Q: What surface does this nanobody cover on its target, a protein annotated as dinitrogenase iron-molybdenum cofactor, from Peptococcaceae?
The target sequence: MAVSTGKRDLSGLVDDRFGRCPYFMLCDSDDVEGTAEWKDNPALASTGGAGIAAGEFLDREKVKVLITGSLGPNALRVVQASGVSAFSAPESMTVLESTRAWAKGSLSPITVAGQAHAGER
The starting nanobody: QVQLVETGGGLVQPGGSLRLSCTASGFTGIIYFMTWYRQAPGKQRELVAVILVVDDLTNYTDSVRGRFTISRDNTKNMVYLQMNSLKPEDTAVYYCNVRSAESWGQGTQVTVSS

Predicted complex (target, then binder):
């Protein structure tokens, strides 16, 4: 499981940006607090196509589930093409809260692209 | 028994070109991405280029954009990196990877020096 965030802490908020968030929290969904790891988003070194670089990173980390605020049109295509299940959480929710909401089935799947952020396309 | 074999490295002068090749074998499951990484001495391995298998969408790290081109052979598990306008800072061992391969190949050395 991966969660887009701006802070290396479970109390950090969900970030709206999949391709441009500073960090991903990676974990086993069965033990979030015990397995949480913090990874820099490798797509930040890229001025265009950040969604493919972030998508490749999630595939390498064997991520099956993504929690983020939104996905731009190209990012949604990449996530769908790579077999990742994406879910939306509001930016008012902490990383930890978002994982609990997902486990309860309270998060909506992302099936419609949000507005593109600068550099995502 | 995943096996990755990188070839095509060498010594070139600044401004020169090289084409790297990677043969991947022993995979089970679906391959979504093919990638090139590089590692200079004393540095961490960094992403250079990525290609999405389903529609050949590509991305590059900014330091190589416009100079390097990733491509693949649809009929074989092969990925290529065409490197043009090479610079001394491109000196590194280059590695390919396909999907979540847990091991790396030996890589291929690229040295750009006058």
């Amino acid at each position: 499981m991966a969660v887009s965030t701006g802070k290396r802490d479970l109390s950090g908020l969900v970030d709206d940006r999949f391709g441009r968030c500073p960090y991903f929290m990676l974990c086993d969904s069965d033990d979030v607090e015990g397995t949480a790891e913090w990874k820099d988003n490798p797509a930040l070194a890229s001025t265009g196509g950040a969604g493919i670089a972030a998508g490749e990173f999630l595939d390498r980390e064997k991520v099956k589930v993504l929690i983020t605020g939104s996905l731009g049109p190209n990012a949604l295509r990449v996530v769908q093409a790579s077999g990742v299940s994406a879910f939306s959480a509001p930016e008012s929710m902490t990383v930890l809260e978002s994982t609990r909401a997902w486990a309860k089935g309270s998060l909506s799947p992302i099936t419609v692209a949000g507005q593109a952020h600068a550099g995502e396309r | 028994q995943v096996q990755l074999v990188e070839t095509g490295g060498g010594l070139v002068q600044p401004g020169g070109s090289l084409r790297l090749s990677c043969t991947a074998s022993g995979f089970t499951g679906i391959i979504y991405f093919m990638t090139w990484y590089r590692q200079a001495p004393g540095k961490q391995r960094e992403l250079v280029a990525v290609i999405l298998v389903v529609d050949d969408l590509t991305n590059y790290t900014d330091s190589v954009r416009g100079r390097f081109t990733i491509s693949r052979d649809n009929t074989k598990n092969m990925v290529y990196l065409q490197m043009n306008s090479l610079k001394p800072e491109d000196t590194a061992v280059y590695y390919c990877n396909v999907r979540s391969a847990e091991s790396w190949g030996q890589g291929t050395q690229v040295t750009v020096s006058s």

A: It covers a largely helical patch. The target's I52 and V78 offer nonpolar surface, E56 and D59 are acidic, R60, K62 and R77 are basic, and a loop runs from S46 to G49. Numbering is sequential along each chain, not by an antibody scheme. All structures and outcomes here are computed, and none has been measured.

Q: Each trial is compared with the reference, the best design so far. What happens in trial 1, with L57D and N59W in CDR2?

A: The pair is predicted to improve binding and becomes the reference. D57 keeps leucine's contact with target I52 and adds a salt bridge to target R77. W59 loses asparagine's hydrogen bond to the backbone of target G49, but keeps the one to S46 and spreads over more of the target, including A53. Either change could account for the gain.

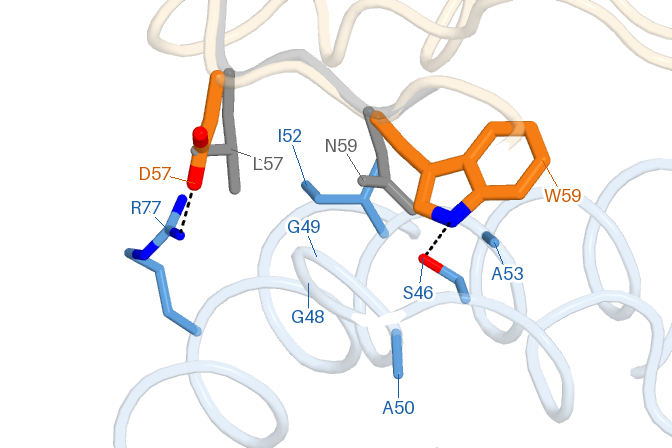
L57D and N59W near target S46, G49, I52, A53 and R77, with old side chains gray, new ones orange and target residues blue. Each close-up shows one of several predicted models, with close polar atoms joined by dashes; a bond that most other predictions lack is treated as absent in the text.

Q: Trial 2 makes V50L, also in CDR2. How does it fare?

A: Computed binding goes down sharply, and the change is dropped. V50 rests against target I52 and E56, while the leucine variant has no reliable placement. The longer side chain may not fit there.

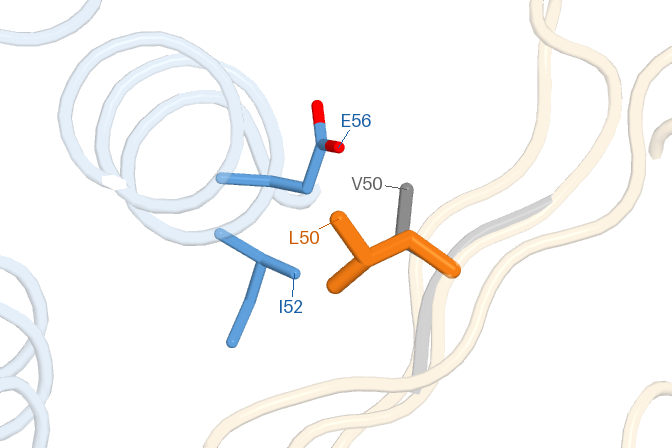
V50L overlaid on the reference pose, near target I52 and E56.

Q: And D57W in trial 3?

A: Predicted binding is about the same, so D57 stays. Tryptophan gives up the salt bridge and the contact with target I52, lying against target N74 and R77 as the binder shifts. The new packing may offset the lost charge pair.

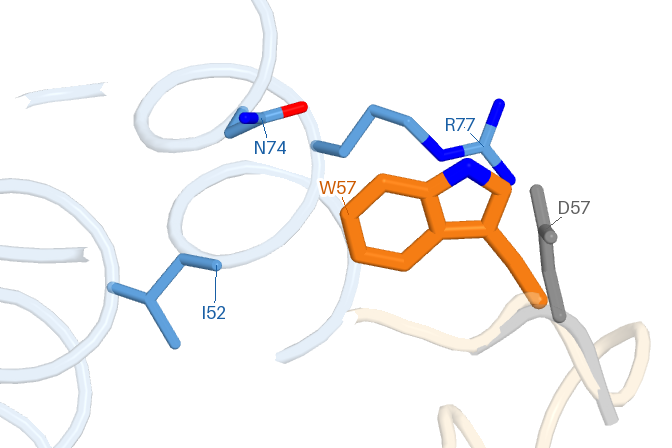
D57W near target I52, N74 and R77, with the old binder overlaid on the new pose.

Q: What does W59Y do in trial 4?

A: The modelled interaction hardly changes, and W59 is retained. Tyrosine loses the hydrogen bond to target S46 but still covers S46, G49, I52 and A53. That suggests the aromatic face matters more than the bond.

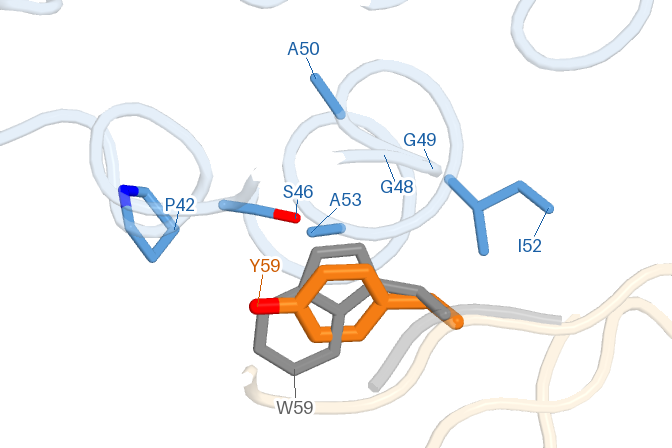
W59Y near target S46, G49, I52 and A53.

Q: Trial 5 brings V54A, in CDR2. What follows?

A: This design is predicted to bind better and takes over as the reference. Valine sits against target A81, which alanine only grazes. Meanwhile binder L52 reaches A81 and binder Y32 reaches target G83, although binder F33 leaves target V78. A smaller side chain may let its neighbours settle closer.

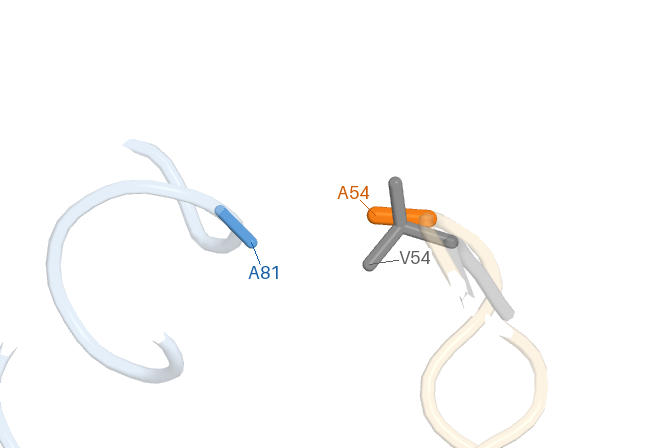
V54A beside target A81.

Q: Trial 6 moves to CDR1 with Y32E. What is the result?

A: The modelled interaction gets much weaker, so tyrosine stays. Its ring lies over target A81, S82 and G83, and with glutamate no dependable pose emerges. A charged group is probably a poor replacement for a flat ring on these small, uncharged residues.

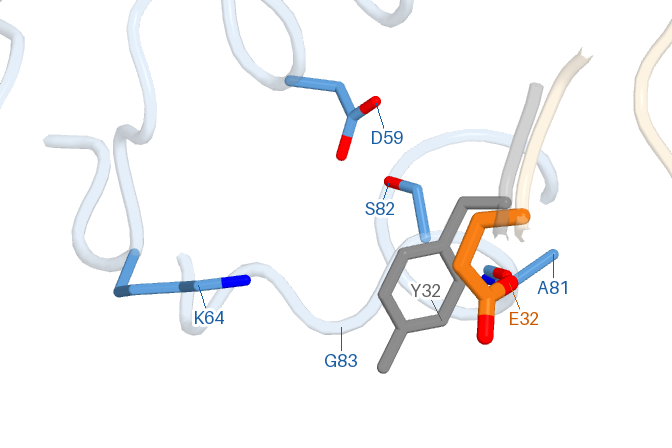
Y32E overlaid on the reference pose, near target D59, A81, S82 and G83.

Q: What about Y32T together with V50R in trial 7?

A: They are predicted to impair binding severely, and neither is kept. The pose is too uncertain to describe new contacts. Threonine removes the ring from target A81 through G83, and arginine puts a long, charged chain where valine meets target I52 and E56. Either could be responsible.

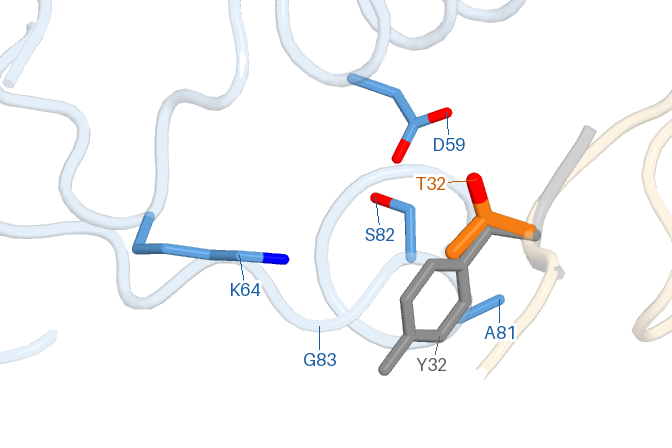
Y32T overlaid on the reference pose, near target A81, S82 and G83.

Q: How does D55A, in CDR2, turn out in trial 8?

A: Computed binding goes down, and D55 is retained. Aspartate forms a salt bridge with target R77, whereas alanine scarcely reaches it. Binder L52 also loses target I52. The charge pair appears useful even with binder D57 nearby.

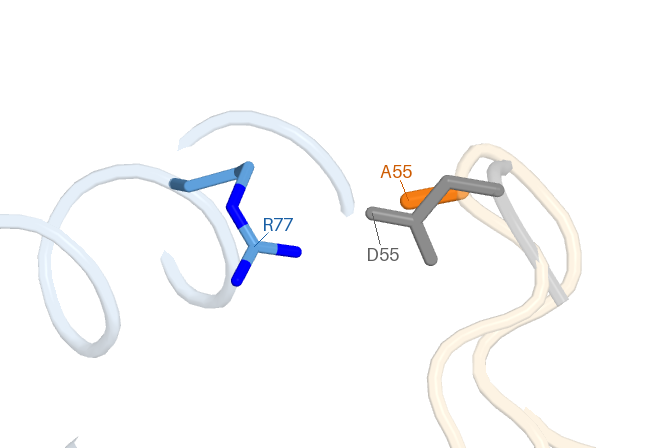
D55A beside target R77.

Q: Trial 9 makes R99A in CDR3. What happens?

A: There is no clear difference in predicted binding, so the reference stands. Arginine has no consistent contact with the target, and alanine's new contact with target D59 brings no evident benefit.

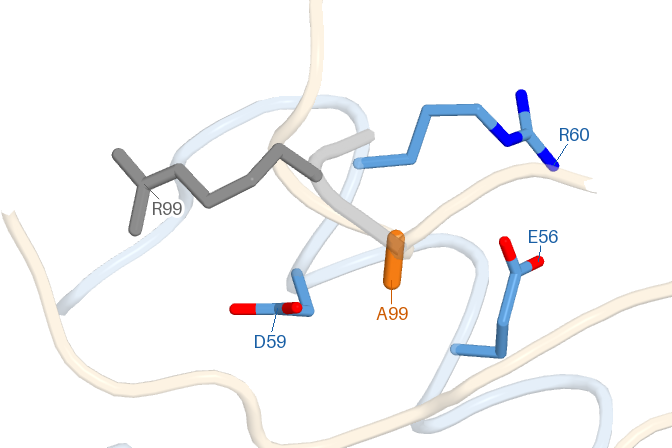
R99A near target E56, D59 and R60, with the old binder overlaid on the new pose.

Q: And Y32L with A54I in trial 10?

A: The variant is predicted to bind worse and is set aside. L32 keeps target A81 and S82 but loses G83, while I54 only brushes target R77 and A81. Binder L52 leaves A81, and binder W59 loses its hydrogen bond to target S46. Both the missing ring and the added bulk are plausible causes.

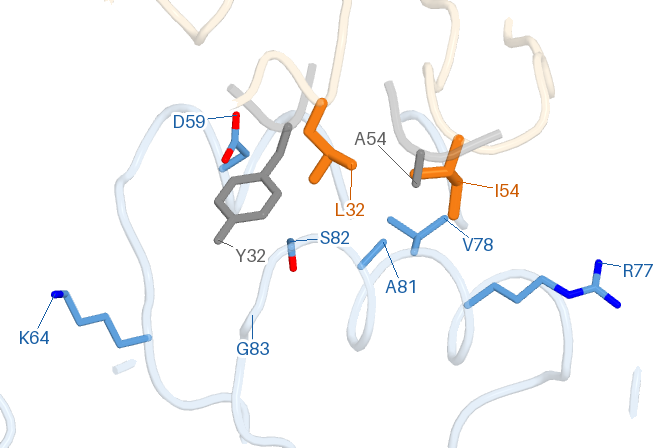
Y32L and A54I near target R77, A81, S82 and G83.

Q: What comes of F33L, in CDR1, in trial 11?

A: Computed binding falls steeply, so F33 stays. Phenylalanine spans target G55, E56, D59 and S82, and the leucine variant cannot be placed with confidence. Being nonpolar seems insufficient here, perhaps because the exposed surface at glycine suits a broad ring.

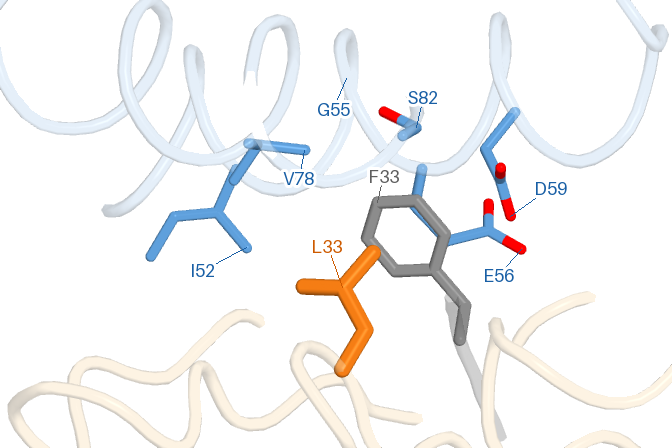
F33L near target G55, E56, D59 and S82.

Q: Trial 12 makes W59K. How does that compare?

A: It is predicted to bind far worse and is discarded. Lysine preserves the hydrogen bonds that tryptophan makes in this reference, to target S46 and the G48 backbone, but loses target A53. Binder L52 and D62 also lose packing on target I52 and T47, respectively. Given the tyrosine result, this site seems to favor a ring over a flexible, charged chain.

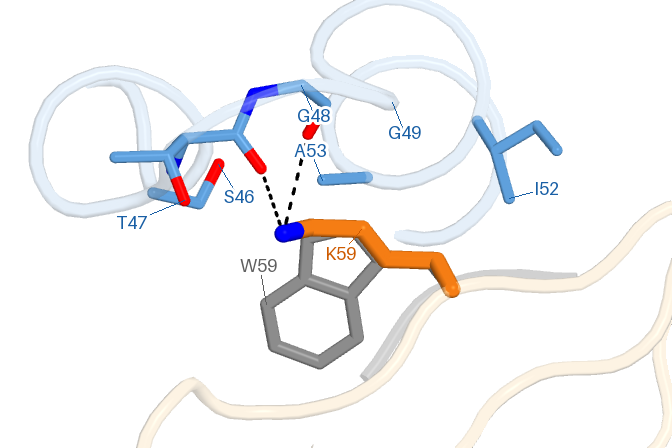
W59K near target S46, G48, G49, I52 and A53.

Q: What is the effect of D57R in trial 13?

A: The modelled interaction gets weaker, and aspartate remains. Arginine keeps target I52 and hydrogen-bonds to the backbone of target N74, but replaces the salt bridge with a positive charge close to target R77. Since neutral tryptophan is tolerated, repulsion is the likelier cause.

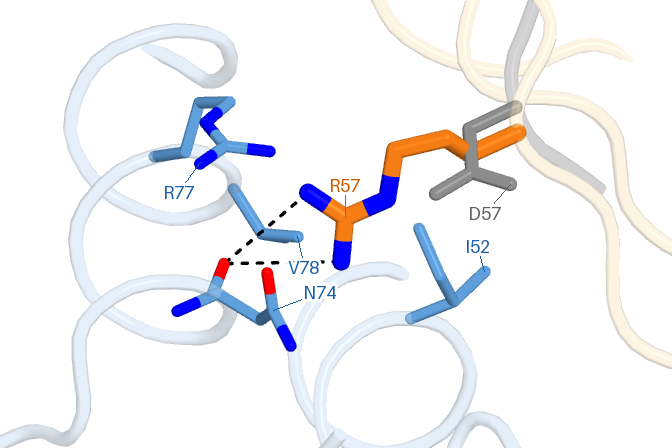
D57R near target I52, N74 and R77.

Q: Trial 14 makes T35R in CDR1. What do the predictions say?

A: Computed binding goes up, making this the new reference. Threonine simply rests against target E56. Arginine keeps that contact and forms salt bridges with target E56 and D59. These apparently outweigh the hydrogen bonds lost from binder Y37 to target R60 and from binder W59 to target G48.

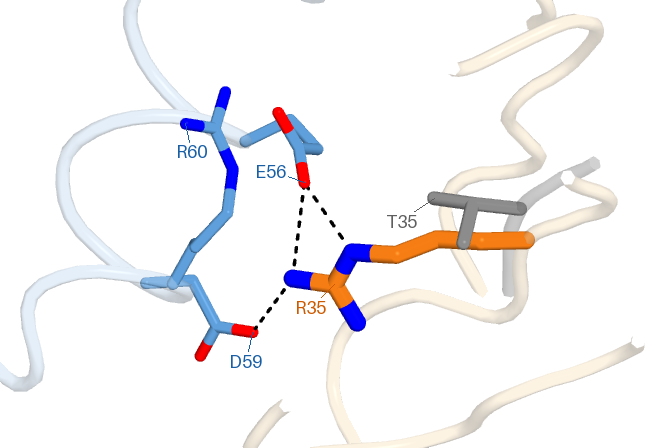
T35R near target E56, D59 and R60.

Q: And E102D, in CDR3, in trial 15?

A: Predicted binding holds roughly level, so E102 is kept. Both acids form a salt bridge with target K62, whose flexible side chain can probably accommodate either length.

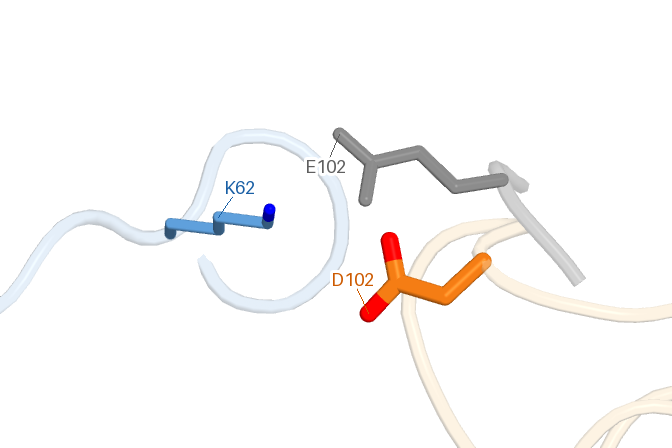
E102D beside target K62.

Q: What does Y32L do by itself in trial 16?

A: It is predicted to impair binding and is not adopted. Of tyrosine's contacts with target A81, S82 and G83, leucine retains only S82. This supports a role for the ring's broad coverage, and means trial 10 cannot be blamed on A54I with any certainty.

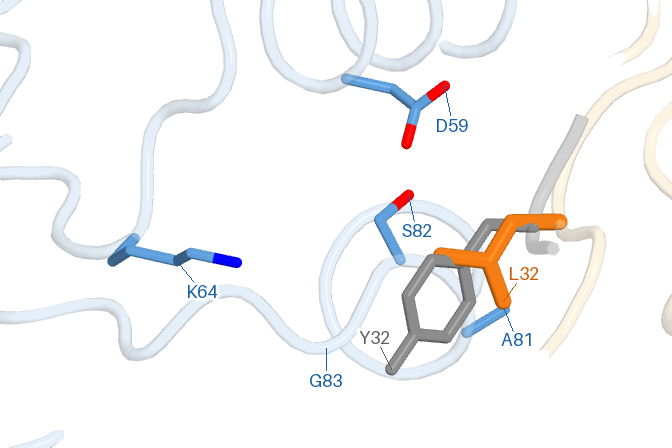
Y32L near target A81, S82 and G83.

Q: Trial 17 combines R99A and E102D. How do they do?

A: The modelled interaction is essentially unchanged, as is the reference. Neither residue at binder position 99 holds a lasting target contact, and D102 preserves the salt bridge to target K62.

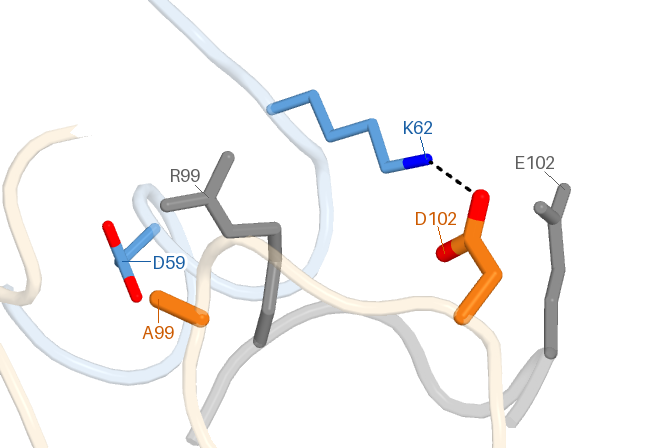
R99A and E102D near target D59 and K62.

Q: What happens with F33K in trial 18?

A: Computed binding drops greatly, and phenylalanine stays. The variant yields no trustworthy pose, although lysine could in principle pair with target E56 or D59. As with leucine, losing the ring over target G55 and S82 may be the problem.

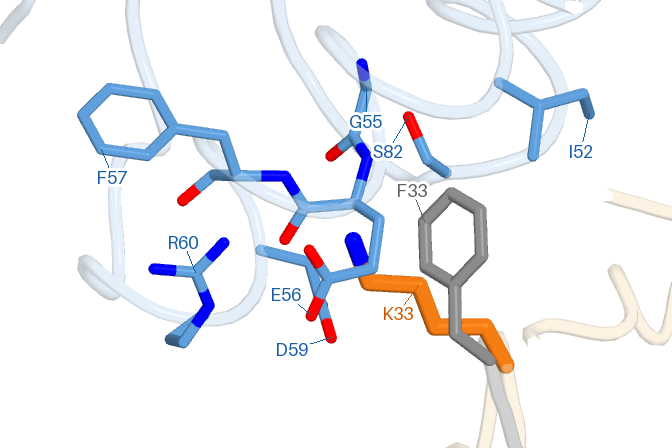
F33K overlaid on the reference pose, near target G55, E56, D59 and S82.

Q: Which design is best overall?

A: The one from trial 14, carrying T35R, V54A, L57D and N59W. It is predicted to bind far better than the start, with moderate confidence in its modelled interface.
Its sequence: QVQLVETGGGLVQPGGSLRLSCTASGFTGIIYFMRWYRQAPGKQRELVAVILVADDDTWYTDSVRGRFTISRDNTKNMVYLQMNSLKPEDTAVYYCNVRSAESWGQGTQVTVSS

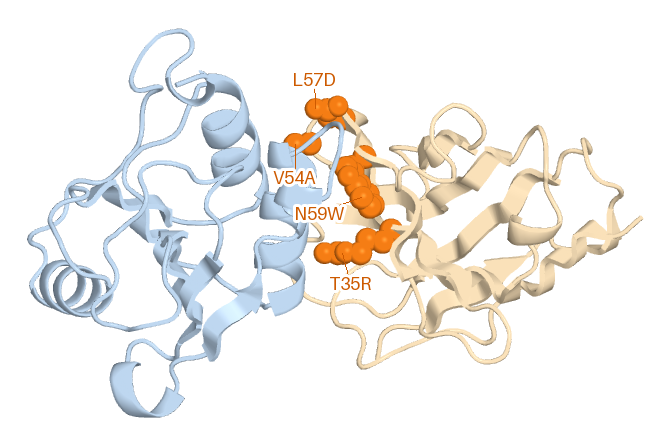
The final complex, with the target pale blue, the binder pale orange and side chains that differ from the start as orange spheres.

Q: What does this target want from a binder?

A: The predictions favor aromatic rings at three binder positions: tyrosine at 32 over target A81 through G83, phenylalanine at 33 over target G55 and its neighbours, and tryptophan or tyrosine at 59 over target G49, I52 and A53. They also favor complementary charges, with arginine at 35 facing target E56 and D59, and aspartate at 55 facing target R77. Binder position 57 accepts aspartate or tryptophan, and 102 accepts either acid opposite target K62, while 99 seems to matter little. Compact side chains suit binder positions 50 and 54, valine and alanine respectively. The predictions argue against replacing the rings with aliphatic or charged side chains, enlarging position 50, removing the acid at 55, or placing a positive charge beside target R77.